# Side-chain replacements in a minibinder against Immunity protein 50

The starting design is a helical minibinder of 80 residues, modelled against Immunity protein 50 from Bacillus. Nothing here was made or assayed: all structures and binding outcomes are computed.

Target sequence: MLKLVDLIDIQKCNIEIDYYVPFSVEIGEQKTYVENKVYWRTGNIQNSLLEIGLGGKTGTLRSITLTAVNQSKLEEMPLQEIKVIEGNPIFDISMINGNIFDYKAEFNVYLGENDITILLGSVDKTKTIVEINRVEMGFNSEEELQFIKIKELVKEEYSELKASLNL

Starting binder sequence: SSIKERVKEVAEEVIRLKKEYPELRKSPKVNKLLDAVLAEPDVDRANKLAVHLAHLVDFMLSYMGIEAPKIIRDFLPLNQ

Folding the sequences together gives this model.
Amino acid sequence: MLKLVDLIDIQKCNIEIDYYVPFSVEIGEQKTYVENKVYWRTGNIQNSLLEIGLGGKTGTLRSITLTAVNQSKLEEMPLQEIKVIEGNPIFDISMINGNIFDYKAEFNVYLGENDITILLGSVDKTKTIVEINRVEMGFNSEEELQFIKIKELVKEEYSELKASLNL
Amino acid sequence: SSIKERVKEVAEEVIRLKKEYPELRKSPKVNKLLDAVLAEPDVDRANKLAVHLAHLVDFMLSYMGIEAPKIIRDFLPLNQ
Repeated sequence: MLKLVDLIDIQKCNIEIDYYVPFSVEIGEQKTYVENKVYWRTGNIQNSLLEIGLGGKTGTLRSITLTAVNQSKLEEMPLQEIKVIEGNPIFDISMINGNIFDYKAEFNVYLGENDITILLGSVDKTKTIVEINRVEMGFNSEEELQFIKIKELVKEEYSELKASLNL
Repeated sequence: SSIKERVKEVAEEVIRLKKEYPELRKSPKVNKLLDAVLAEPDVDRANKLAVHLAHLVDFMLSYMGIEAPKIIRDFLPLNQ
């Protein structure tokens, strides 16, 4: 699982919601990055794929793409009273030896009226939330990524996500 | 080659791979993305969809222990 190792100053998130690719997030101005982009990918052969784009030397978060989902439902995720820190995450990329690392695991997607959550681990074990504008990433006591959330969905965004997920 | 030609090459390669691999042929998401790429009139949007299709196909082949063809691998945005 991806591990948080540091935070840098928050950058602008550009969120795109799409019928064919439920959502994609770009962190900062992609044209200004001089560093090669590498990917941590998770999912299974049954049509699930989440891709996390990272700076290939620094591990700075550059993108999040929910490309394919096979396990989703309409559900309100419980609110957490957890420490929230603003910042752009830097992840440990030591497992990425080329350009891509595949972490073969299932994930679940929960669409509420105001947010969408990708559950990679356990909400109950989350100790820290890192917030990048409308994007939240939850980490356990070992700094491992547990969930990704896009919050504050407007009605149009909710409707598009519902259609994209066939819910 | 132009962006339009590269997008077409990726789509054609995915069509060929679907003939060989039932996992790709049966995939609703591969089919949904492939159809979107083929139907999209805007070249830049078609290219974005083709990048996503290439990543999905590459991941599925990798999951099966198969190296993707160069045409697919070249669409992975490794130096963006």

Binder helix 4 lies across the target's strands, where its His52, His55, Leu56 and Phe59 meet a surface that includes target Val21, Tyr39, Leu49 and Glu51. Binder Met60, Tyr63 and Met64 gather around target Ile45, while binder Arg45, Lys48 and Asp58 form salt bridges with target Asp18, Glu16 and Arg41, respectively. Helix 3 lies against the target loop bearing Tyr19 and Tyr20, and Leu78 in helix 5 reaches target Tyr39 and Asn99.

Each candidate is built from, and compared with, the incumbent, meaning the best design so far.

## 1. Ser62→Asn

Following Ser62→Asn, the complex shows improved predicted binding. Ser62, in helix 4, hydrogen bonds to target Asp102, whereas Asn62 only grazes Asp102 and Arg41. The backbone of neighbouring binder Tyr63 gains a hydrogen bond to target Lys104. The benefit may therefore come from a small local shift, since the new amide forms no bond to the target itself. This candidate becomes the incumbent.

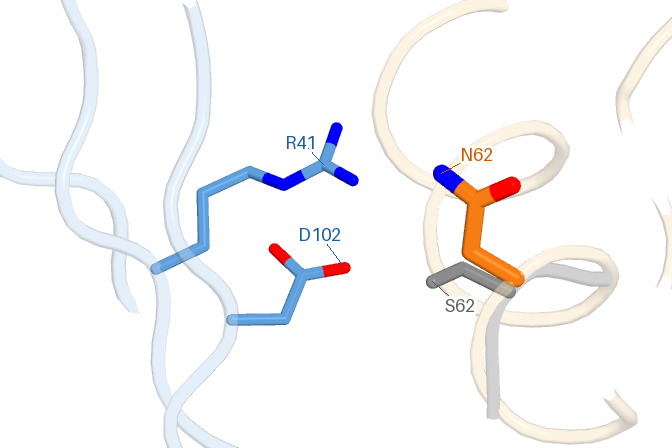
Ser62→Asn near target Arg41 and Asp102, with the old side chain in gray, the new one in orange and target residues in blue. Here and below, any dashes link polar atoms that lie close in one sampled model; the description keeps to bonds found in a majority of the models.

## 2. Pro28→Met

Predicted affinity stays about level with Pro28→Met. Both residues make only glancing contact with target Asn47 from helix 3, so the longer, flexible side chain apparently finds nothing more to cover. Elsewhere, binder Leu78 and Asn79 lose contact with target Tyr39 and Asn36, respectively. Pro28 stays.

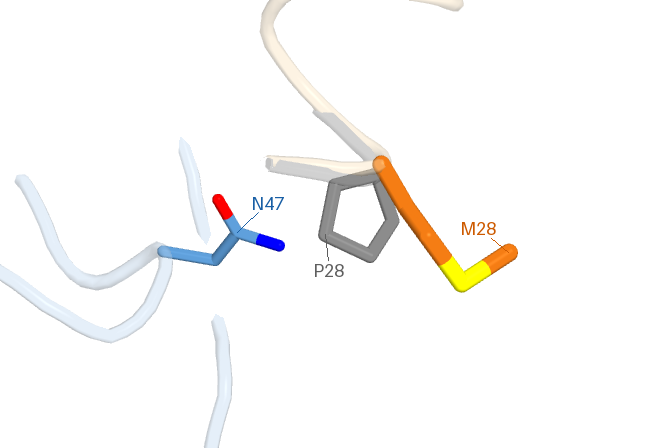
Pro28→Met beside target Asn47.

## 3. Lys29→Gln

The binder with Lys29→Gln is predicted to bind more strongly than the incumbent. In helix 3, both residues hydrogen bond to the backbone of target Tyr20 and Thr67, rest against Ala68, and bond to Asn47 through their own backbone. Binder Lys32 gains a hydrogen bond to the backbone of target Ser164, while the salt bridge from binder Arg45 to target Asp18 and the contact from binder Asn79 to target Asn36 disappear.

A plausible reading is that a neutral amide satisfies the same backbone groups without the cost of partly burying a charge. Gln29 is carried forward alongside Asn62.

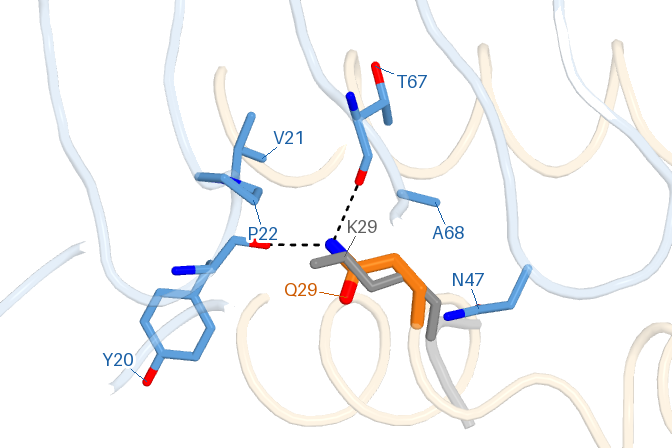
Lys29→Gln among target Tyr20, Val21, Pro22, Asn47, Thr67 and Ala68.

## 4. Leu24→Ile

Introduced into the incumbent, Leu24→Ile has little effect on predicted binding. This helix 2 position has no persistent contact with the target in either form, and the replacement preserves size and hydrophobicity. Leu24 is retained.

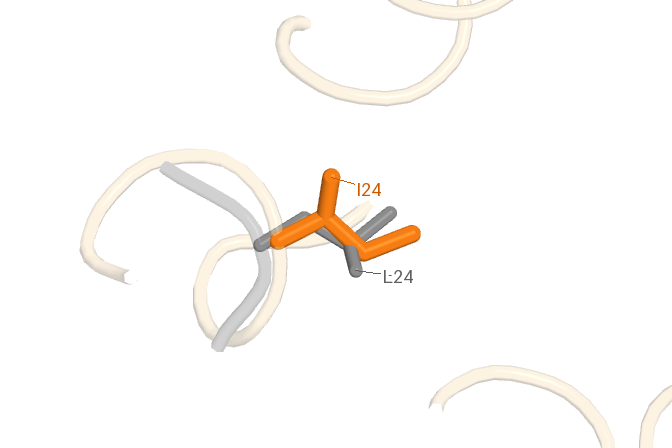
Leu24→Ile, with no target residue close enough to be drawn.

## 5. Ser1→His

In the Ser1→His variant, the binder's modelled hold on the target is essentially unchanged. Neither the hydroxyl nor the larger imidazole engages the target steadily from the binder's N-terminus. The incumbent stands.

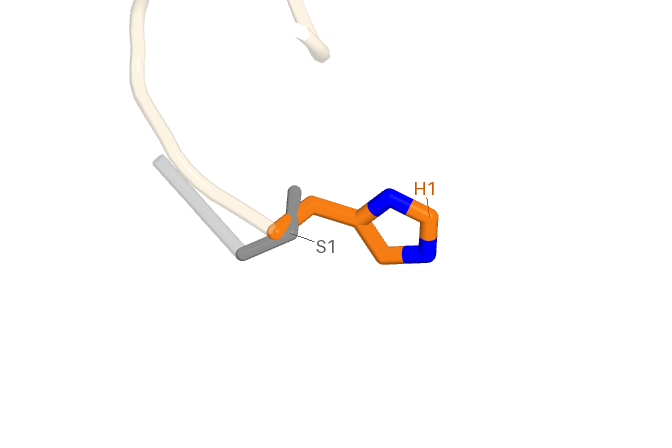
Ser1→His, with no target residue within drawing range.

## 6. Ser27→Ala

Compared with the incumbent, the binder carrying Ser27→Ala shows no clear change in predicted affinity. Ser27, in the loop before helix 3, hydrogen bonds to target Asn47. Alanine lacks the hydroxyl and merely brushes that residue. The bond seems to contribute little, perhaps because water can replace it. Ser27 stays.

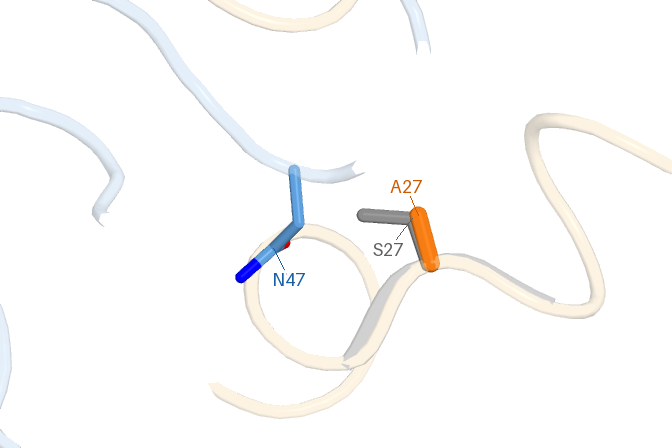
Ser27→Ala beside target Asn47.

## 7. Leu78→Tyr

Following Leu78→Tyr, the complex shows much the same predicted binding. In the incumbent, Leu78 of helix 5 only skims target Tyr39. Tyr78 lies against target Tyr39, Asn99 and Ile100, and its backbone hydrogen bonds to that of Lys37. The backbone of binder Pro77 also bonds to target Tyr39, and the salt bridge between binder Arg45 and target Asp18 returns. Why this broader interface brings no advantage is not evident from the contacts. The replacement is not adopted.

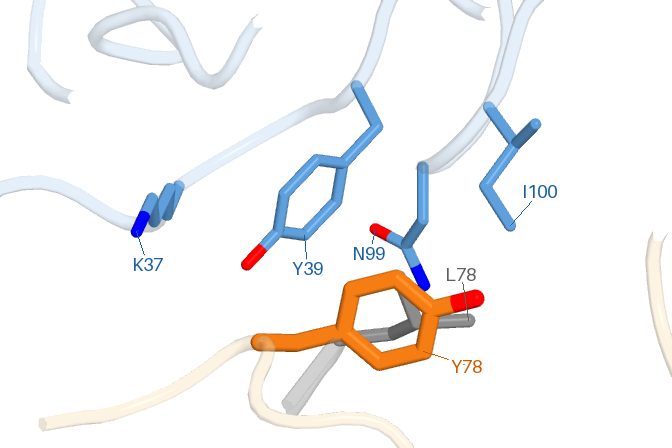
Leu78→Tyr with target Lys37, Tyr39, Asn99 and Ile100.

## 8. Lys18→Ile

Predicted affinity is roughly flat for Lys18→Ile. The replacement trades a charge for a branched hydrocarbon in helix 1, where neither residue has lasting contact with the target. Binder Leu56 picks up a contact with target Ala68, to no apparent benefit. Lys18 remains.

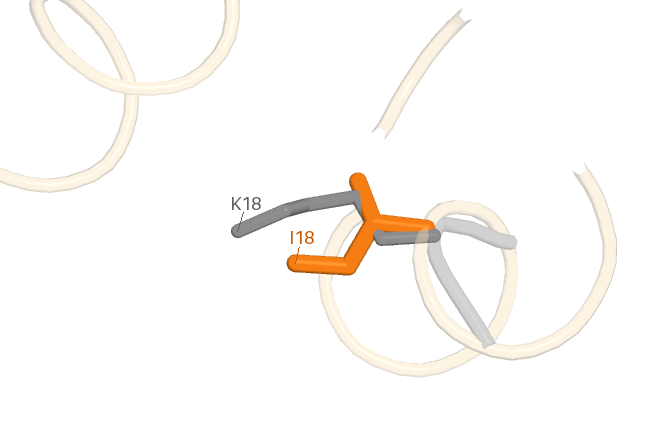
Lys18→Ile, with no target residue near enough to show.

## 9. Pro77→Glu

The binder with Pro77→Glu is a stronger predicted binder than the incumbent. Pro77, in helix 5, has no stable target contact, and Glu77 only grazes target Asn99. The larger changes lie in helix 4. Binder His52 takes over from His55 in hydrogen bonding to target Glu51 and gains contact with Thr65, while the His55 backbone bonds to target Arg41. Binder Leu49 loses its packing against target Tyr20.

Proline restricts the backbone and cannot donate a helical hydrogen bond, so its removal may let helix 5 relax and the neighbouring interface settle. Glu77 joins Gln29 and Asn62 in the incumbent.

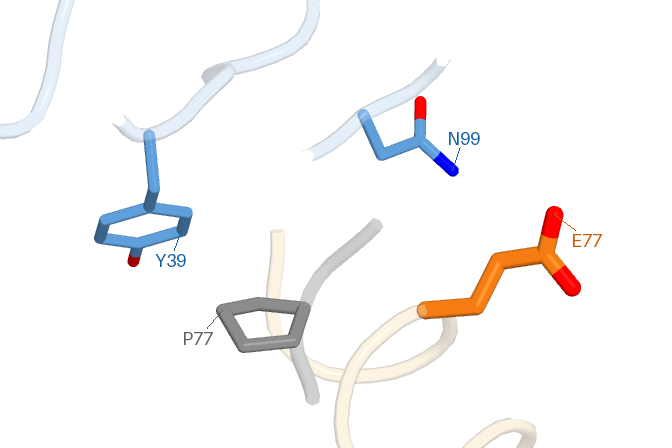
Pro77→Glu near target Tyr39 and Asn99.

## 10. Glu23→Gln

Placed in the incumbent, Glu23→Gln leaves predicted binding about where it was. Both residues lean on target Ile45 from helix 2. That contact probably depends on their similar shape, since a nonpolar partner offers no pairing for the charge. Glu23 is kept.

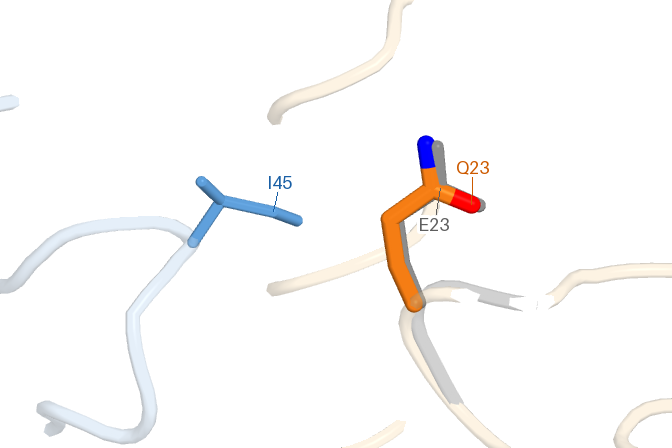
Glu23→Gln against target Ile45.

## 11. Glu77→Ser

In the Glu77→Ser variant, the predicted grip on the target is comparable to the incumbent's. Serine, like glutamate, makes marginal contact with target Asn99. Because a short, neutral residue does about as well, the earlier gain here probably reflects the loss of proline more than the arrival of a charge. Glu77 stays.

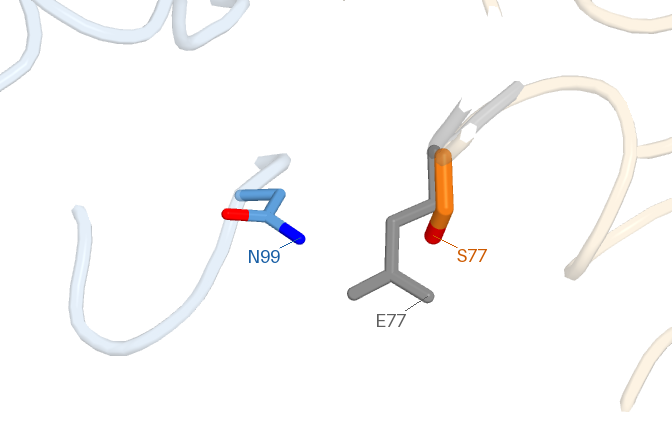
Glu77→Ser near target Asn99.

## 12. Val7→Ile

Relative to the incumbent, the binder carrying Val7→Ile shows little difference in computed affinity. The replacement adds one carbon in helix 1, and neither side chain is in sustained contact with the target. Val7 is retained.

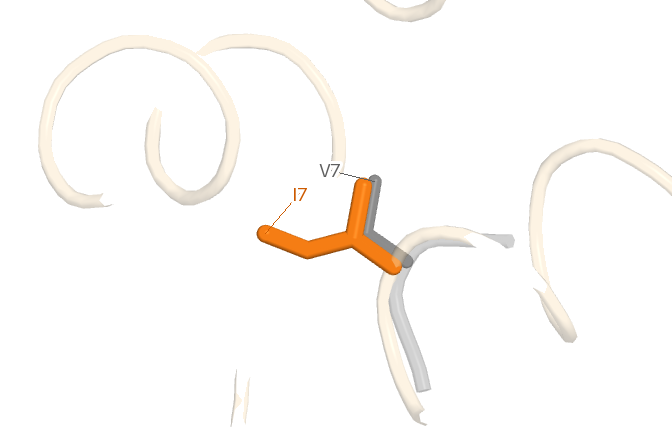
Val7→Ile, with no target residue close enough to appear.

## 13. Asp74→Glu

After Asp74→Glu, the complex shows essentially unchanged predicted binding. The acidic side chain in helix 5 grows longer but still finds no steady partner on the target. The incumbent stands.

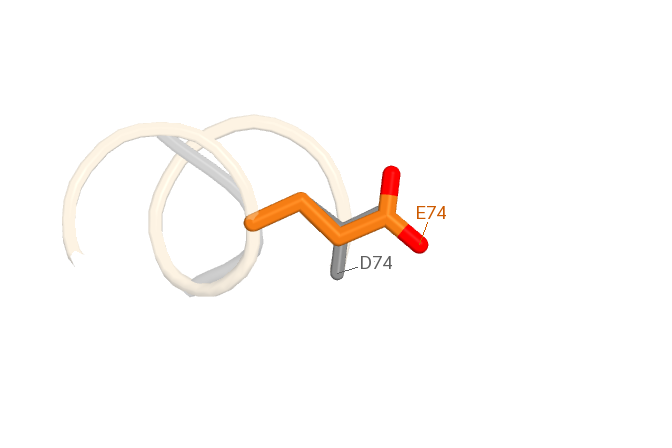
Asp74→Glu, with no target residue in drawing range.

## 14. Met60→Val

Predicted affinity holds about steady with Met60→Val. Both side chains sit against target Ile45 from helix 4. The smaller valine preserves the nonpolar contact, which suggests that methionine's reach is not required here. Met60 remains.

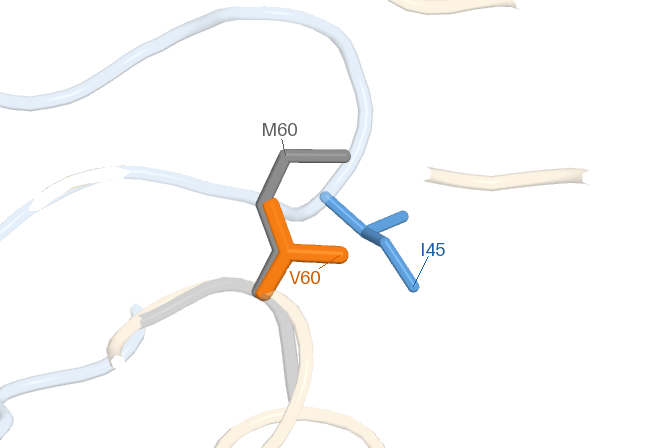
Met60→Val against target Ile45.

## 15. Leu33→Trp

The binder with Leu33→Trp is predicted to bind more weakly than the incumbent. Leu33, in helix 3, rests on target Tyr20. Trp33 instead contacts target Val21 and Thr67 and hydrogen bonds to the Thr67 backbone. Binder Gln29 loses its hydrogen bonds to the backbone of target Tyr20 and Thr67, and binder Glu23 leaves target Ile45.

New contacts from binder Gln29, His55 and Gln80 to target Asn47, Arg41 and Asn36, respectively, do not make up the difference. The bulky indole probably crowds Gln29 out of its hydrogen-bonding position. Leu33 is kept.

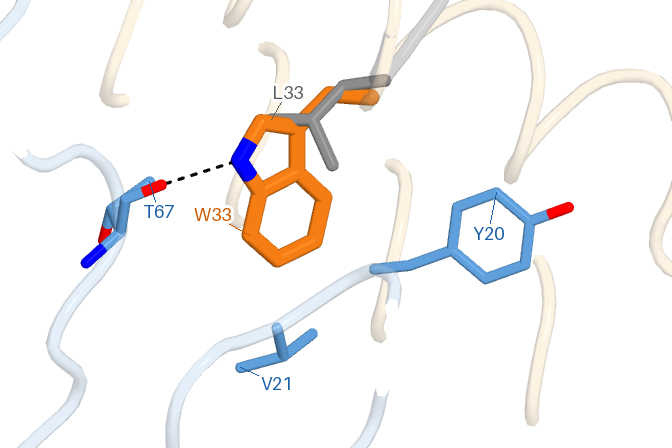
Leu33→Trp with target Tyr20, Val21 and Thr67.

## 16. Leu49→Asn

Substituted into the incumbent, Leu49→Asn makes little difference to predicted binding. Binder Leu49, in helix 4, lightly touches target Tyr20 and Val21, and the polar asparagine keeps no regular contact. The hydrogen bond from binder His52 to target Glu51 and the contact from binder Leu56 to target Ala68 also lapse, so neither appears essential. Leu49 stays.

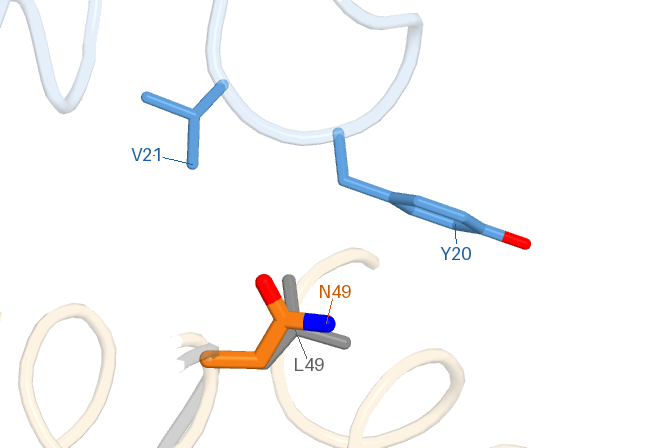
Leu49→Asn near target Tyr20 and Val21.

## The resulting design

The best design is candidate 9, which carries Lys29→Gln + Ser62→Asn + Pro77→Glu. Its predicted binding is far better than that of the starting design, and its interface is modelled with confidence.

Final binder sequence: SSIKERVKEVAEEVIRLKKEYPELRKSPQVNKLLDAVLAEPDVDRANKLAVHLAHLVDFMLNYMGIEAPKIIRDFLELNQ

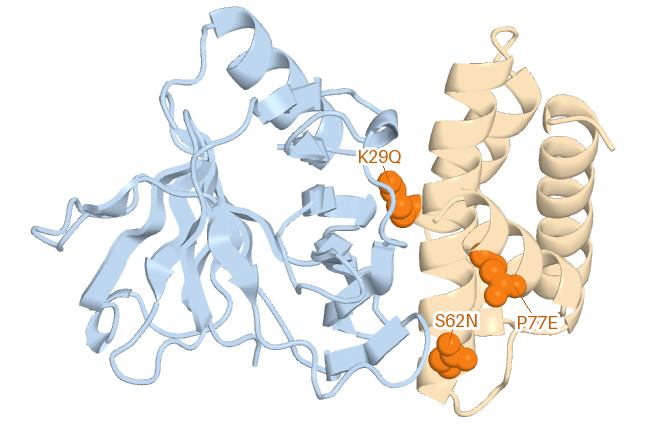
The final complex, with the target in pale blue, the binder in pale orange and the side chains that differ from the start as orange spheres.

## What the predictions favor

Binder helix 4 carries most of the modelled interface. Aromatic Phe59 covers the target strand from Arg41 to Asn44, Leu56 meets target Leu49 and Ala68, and Met60, Tyr63 and Met64 surround target Ile45. His52 and His55 supply packing and hydrogen bonds around target Glu51 and Arg41, while Lys48 and Asp58 pair with the opposite charges of target Glu16 and Arg41. Of these binder positions only 60 is varied, and it accepts a smaller nonpolar residue. The preferences of the others are inferred from contacts alone.

In helix 3, the predictions favor neutral glutamine over lysine at position 29, facing the backbone of target Tyr20 and Thr67. They also favor a medium-sized hydrophobic residue, leucine, at position 33, which joins Lys32 and Ala36 against target Tyr20. At the margins, asparagine is preferred to serine at binder position 62, and either glutamate or serine suits position 77.

The features to avoid are tryptophan's bulk at binder position 33, proline at 77 and, probably, a positive charge at 29. The replacements tried away from the interface bring no predicted benefit, and neither does the extra contact made by tyrosine at 78.